Interviewer: The site on this bacterial nucleotidyltransferase domain-containing protein mixes acidic side chains, arginines and exposed hydrophobic groups. How does a nanobody cover the oily parts without leaving buried charges unpaired?

The target sequence: MVAAESEIVVIALIVDNTVQIAELCRRQIVRKLEVFGSATTDRFDSATSDVDMIVDLEPYSDDIADRYLDLAYGLEEILGRSVDLITSRSIRNPYFRLAVDSQRETVYEDVNREAAA

The starting nanobody: EVQLVESGGGLVRAGGSLRLSCAASLRTLDDYDIAVGWFRQDPGKEREFVAAIFGSRGRTSYPDSVKGRFTISKDNARNAVYLQMNNLKPEDTAVYYCAVNRGLTTRPEFYDYWGQGTQVTVSS

Designer: Initially, its CDR1 lies against target Y60, CDR2 meets the helix bearing D66 and D70, and CDR3 reaches across target Y68, I86 and R92. Numbering is sequential along each chain, with no antibody scheme. Every structure, and every gain, loss or tie in binding, is computed rather than measured.

Interviewer: Take the best design so far as the baseline. Would the T105L mutant bind more weakly or more strongly?

Designer: More weakly, by prediction, so the baseline stays. T105 in CDR3 only grazes target Y68, L85, I86 and S90, and the mutant has no reliable pose. Leucine's bulk or the missing hydroxyl may disturb the loop.

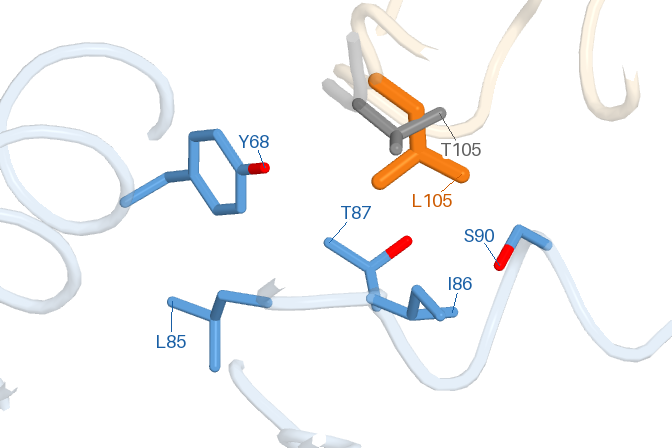
T105L near target Y68, L85, I86 and S90, with the old side chain gray, the new one orange and target residues blue. The close-ups each come from a single predicted structure, whose polar contacts are dashed; the text follows the consensus of the predictions, so the two can differ.

Interviewer: Is R59S likely to hurt the interaction?

Designer: No, predicted binding stays about the same, and R59 remains. In CDR2, serine replaces salt bridges to target D66 and D70 and packing on L69 with a hydrogen bond to D66. New hydrogen bonds from binder N101 to target S90 and R92 may compensate.

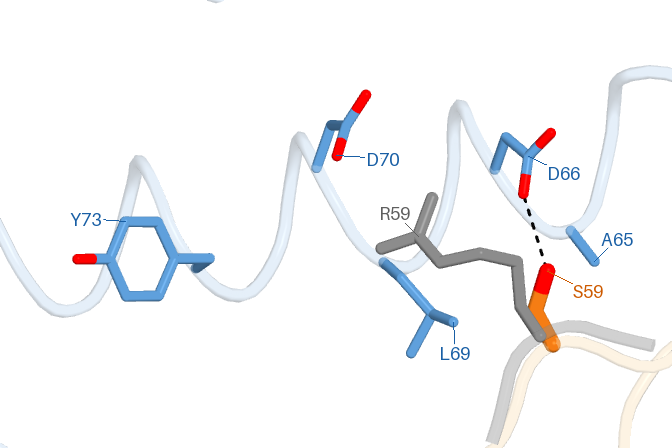
R59S beside target D66, L69 and D70.

Interviewer: Would T106S be a step backward?

Designer: Yes, a large one in the prediction, so it is dropped. T106 in CDR3 hardly reaches target Y68, yet removing its methyl group leaves the pose uncertain. Contacts don't explain this; threonine's branching may support the loop's shape.

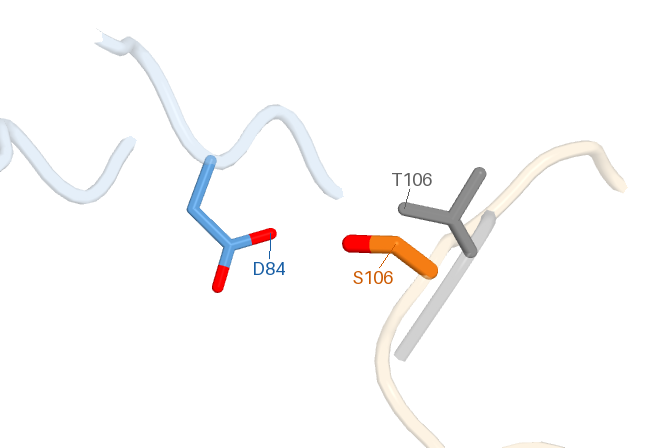
T106S laid onto the earlier pose, with target D84.

Interviewer: How does D33S+S56G+L104I compare with the baseline?

Designer: It is expected to match it, and is not adopted. In CDR1, S33 hydrogen-bonds to target R89 where aspartate forms a salt bridge. In CDR2, G56 gives up a faint contact with target D62. In CDR3, I104 still rests on target I64 and Y68, so much of the original chemistry survives.

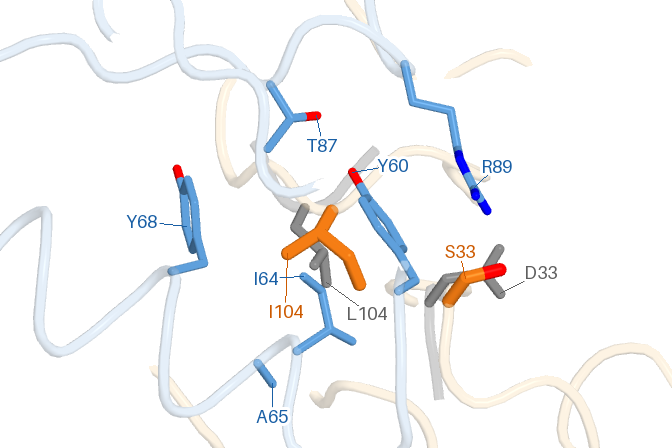
L104I and D33S with target Y60, I64, Y68 and R89.

Interviewer: If the binder carried Y32F+R59H+F110Y, would binding get stronger?

Designer: No, it is predicted to weaken, so the baseline holds. There, Y32 hydrogen-bonds to the backbone of target Y60, R59 pairs with target acids, and F110 in CDR3 lies against target I86, S90, I91 and F96. The mutations alter polarity at each site, but the mutant cannot be placed reliably, and none can be blamed alone.

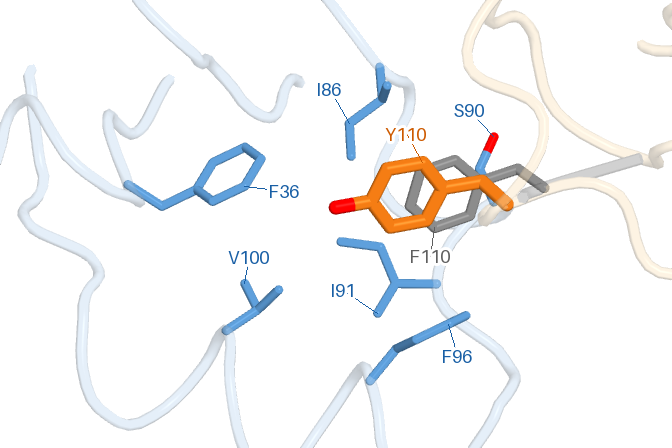
F110Y among target I86, S90, I91 and F96.

Interviewer: Does G55Q strengthen binding?

Designer: No, modelled binding gets far weaker, and glycine stays. G55 in CDR2 just brushes target A65, while glutamine yields no dependable pose. The turn may need glycine's small size or backbone freedom.

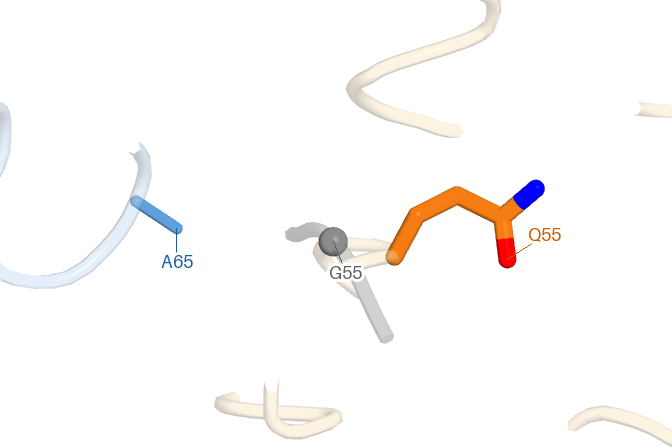
G55Q next to target A65.

Interviewer: Would the N101D mutant bind more weakly or more strongly?

Designer: More strongly, by prediction, and it becomes the baseline. N101 in CDR3 only skims target S90 and R92. Aspartate, similar in shape but negatively charged, forms a salt bridge with R92, which plausibly explains the gain.

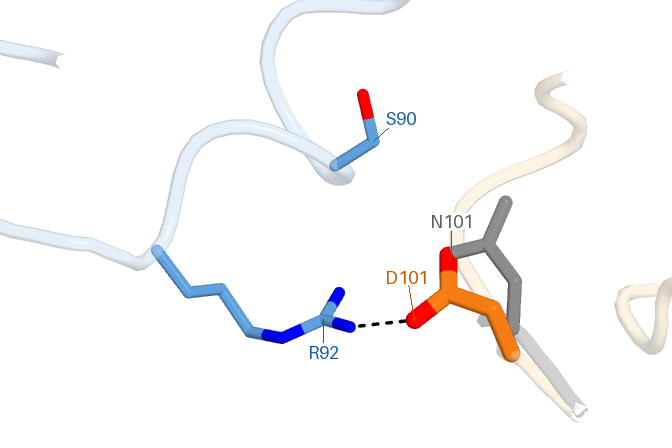
N101D with target S90 and R92.

Interviewer: Is L104F likely to hurt?

Designer: No, the computed interaction stays about level, so leucine remains. Both side chains sit against target I64, A65 and Y68. The F104 backbone bonds to target T87 and S90 instead of Y68, while binder G103 loses its bond to T87, perhaps an even exchange.

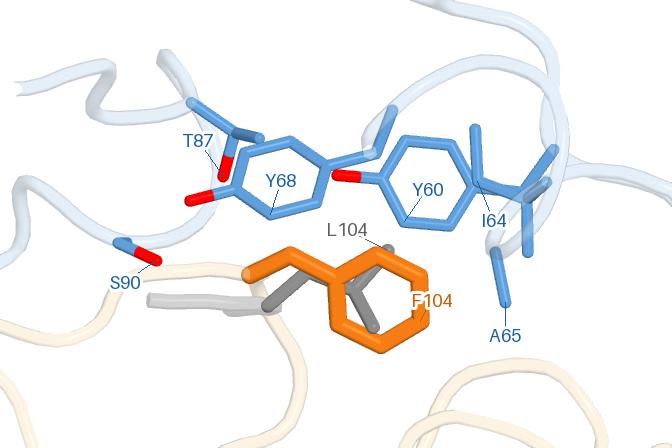
L104F amid target I64, A65, Y68, T87 and S90.

Interviewer: Would F110L be a step backward?

Designer: No, the prediction is more like standing still, and the baseline is unchanged. Leucine keeps the packing on target I86 and F96 but gives up S90, I91 and a backbone hydrogen bond to R92. A smaller hydrophobic side chain apparently suffices.

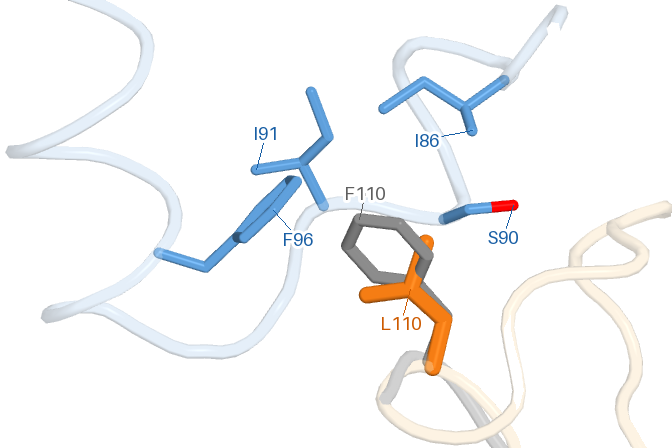
F110L beside target I86, S90, I91 and F96.

Interviewer: How does D33Q+D101L+L104F measure up?

Designer: It is predicted to outperform the baseline, and replaces it. Q33 hydrogen-bonds to target R89 and L101 leans on target S90, each surrendering a salt bridge. F104 spreads over target Y60, I64, A65, Y68 and T87, with backbone bonds to T87 and S90. Broader packing may outweigh the lost charge pairs, which are costly to strip of water. L104F alone is a tie, so the credit stays with the combination.

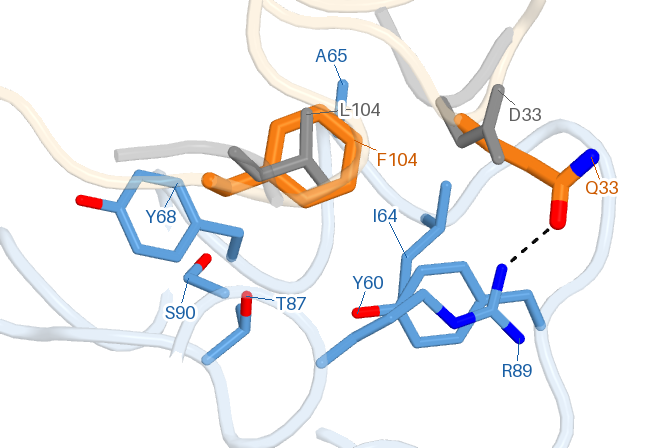
L104F and D33Q with target Y60, Y68, T87 and R89.

Interviewer: If the binder carried R102H, would binding get stronger?

Designer: Yes, it is computed to strengthen, and H102 is carried forward. Either residue at this CDR3 position touches target R89 and S90 only lightly, so contacts don't explain the gain. Removing positive charge near target R89 and R92 may ease repulsion.

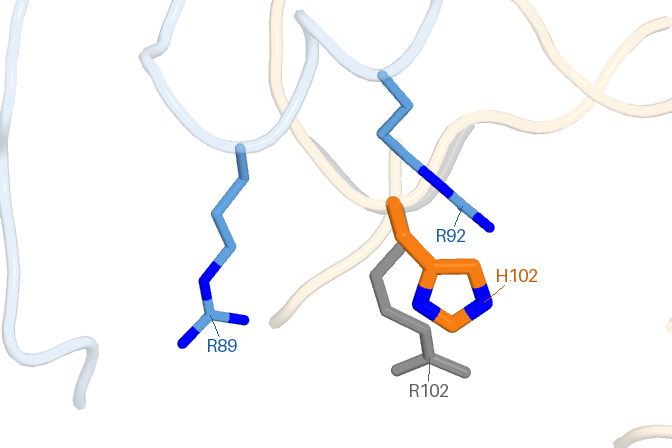
R102H near target R89 and R92.

Interviewer: Does T105V strengthen binding?

Designer: No, predicted binding gets far weaker, so threonine stays. Valine still meets target I86, but binder F104 loses its backbone-to-backbone bond with target T87, and Q33 and L101 lose packing on target Y60 and S90. Valine is about threonine's size and, like leucine, lacks the hydroxyl, suggesting that this group helps organize CDR3.

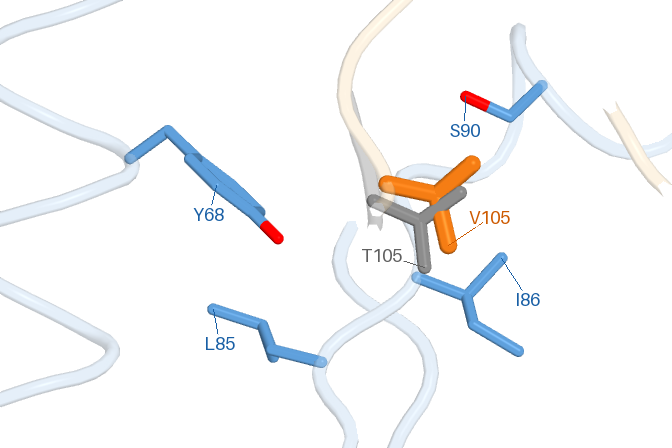
T105V with target Y68, L85, I86 and S90.

Interviewer: Would R57N+G103R+D112V bind more weakly or more strongly?

Designer: Far more weakly, by prediction, and it is discarded. It removes the charges pairing binder R57 with target D62 and D66, and binder D112 with target R92. It also puts a bulky cation where G103 skirts target T87 and R89. Any of these could matter, and no trustworthy pose emerges.

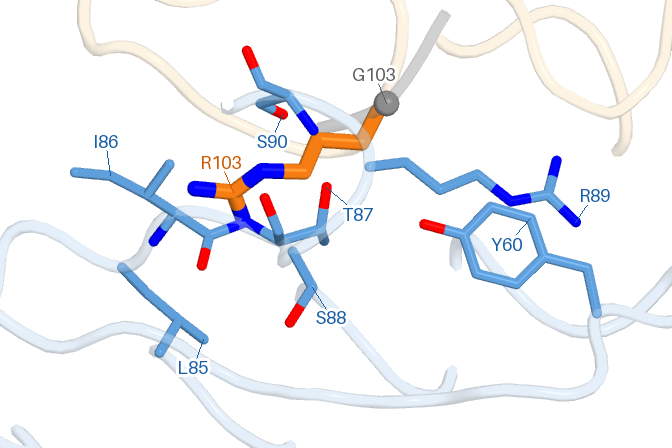
G103R laid onto the earlier pose, among target Y60, T87, R89 and S90.

Interviewer: Is G55N+R59N+R107L likely to hurt?

Designer: Yes, it is expected to hurt badly, so the baseline stands. The binder loses G55, the R59 charge facing target D66 and D70, and the R107 charge in CDR3 facing target D52. Its placement is unresolved. G55Q makes the glycine a suspect, but this mutant cannot separate the causes.

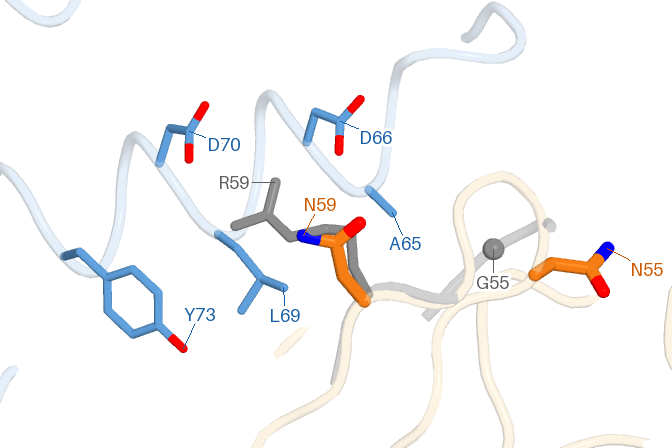
R59N and G55N laid onto the earlier pose, with target A65, D66 and D70.

Interviewer: Would F110L be a step backward on the present baseline?

Designer: No, a predicted step forward, and it is kept. Leucine again holds target I86 and F96 while releasing S90 and I91. This time binder R107 regains a salt bridge to target D84, lost with D33Q+D101L+L104F. That may be why the same mutation ties in one background and helps in another.

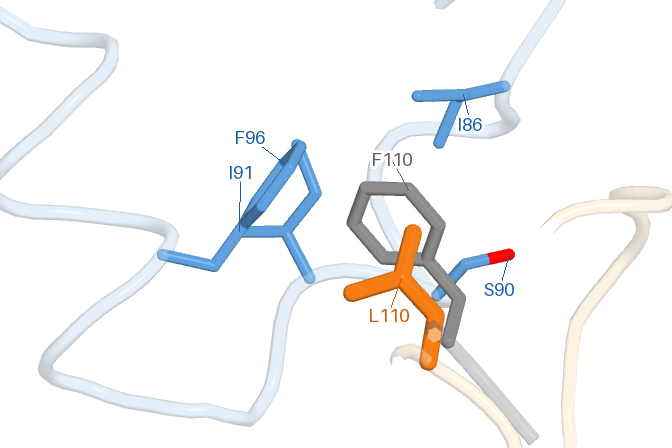
F110L with target I86, S90, I91 and F96.

Interviewer: How does R57K compare with the baseline?

Designer: It is predicted to match it, so arginine stays. Lysine loses the salt bridge to target D66 and scarcely reaches D62. That bridge may add little, or a positive charge near these acids may be enough.

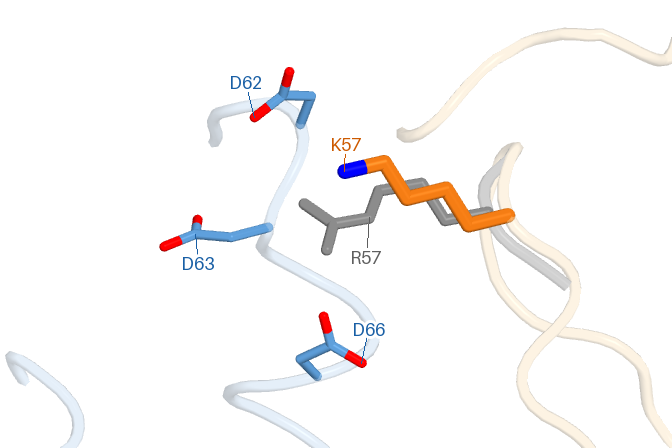
R57K near target D62, D63 and D66.

Interviewer: If the binder carried L110I, would binding get stronger?

Designer: No, it is modelled to weaken, and leucine is retained. Isoleucine keeps target I86 and F96 and adds S90, but binder F104 loses its backbone bond to S90, and R59 its packing on target A65. Branching closer to the backbone may shift the fit.

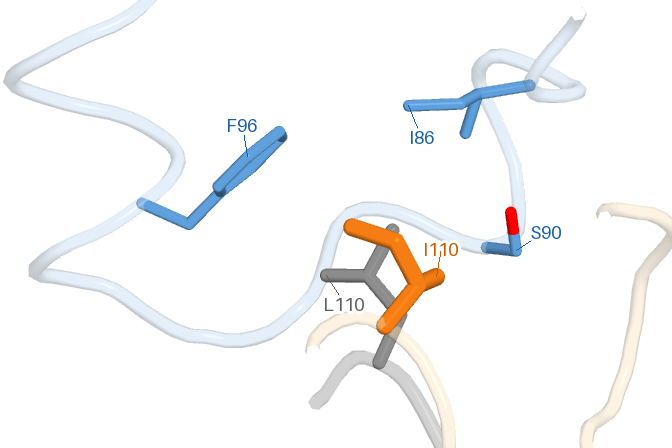
L110I beside target I86, S90 and F96.

Interviewer: Which design is best overall?

Designer: The one carrying D33Q+N101L+R102H+L104F+F110L, predicted to bind far better than the start, with a confidently modelled interface.

Its sequence: EVQLVESGGGLVRAGGSLRLSCAASLRTLDDYQIAVGWFRQDPGKEREFVAAIFGSRGRTSYPDSVKGRFTISKDNARNAVYLQMNNLKPEDTAVYYCAVLHGFTTRPELYDYWGQGTQVTVSS

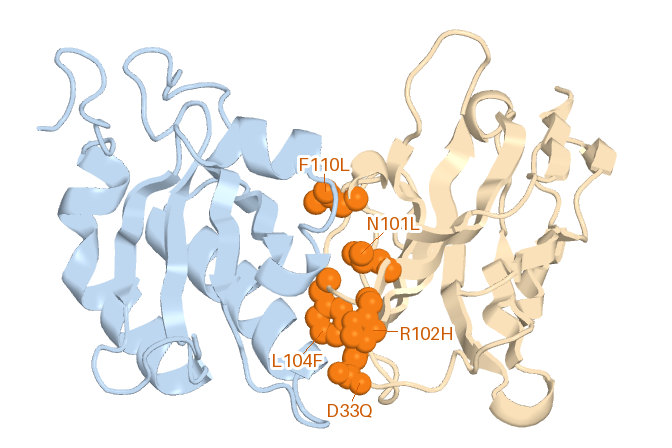
The final complex, with the target pale blue, the binder pale orange and side chains that differ from the start as orange spheres.

Interviewer: What does this target want from a binder?

Designer: The predictions favor hydrophobic packing bordered by matched charges. Binder F104 covers target I64, A65 and Y68 while its backbone bonds to T87 and S90, in company with L101 against target S90 and a polar Q33 at target R89. Binder aromatics Y32 and F54 rest on the target's Y60 loop and on Y68 and L69, respectively. At binder position 110, leucine suits target I86 and F96 better than phenylalanine or isoleucine in the final background.

Positive side chains meet the acids: binder R59 at target D66 and D70, R57 at target D66, and R107 at target D52 and D84, although R59S and R57K are each tolerated. Near the target's arginines, the favored design keeps D112 paired with target R92 and has histidine instead of arginine at 102.

The predictions disfavor enlarging binder G55, removing the hydroxyl of T105 or trimming T106 to serine. These residues make little contact with the target, but they may shape the loops that do.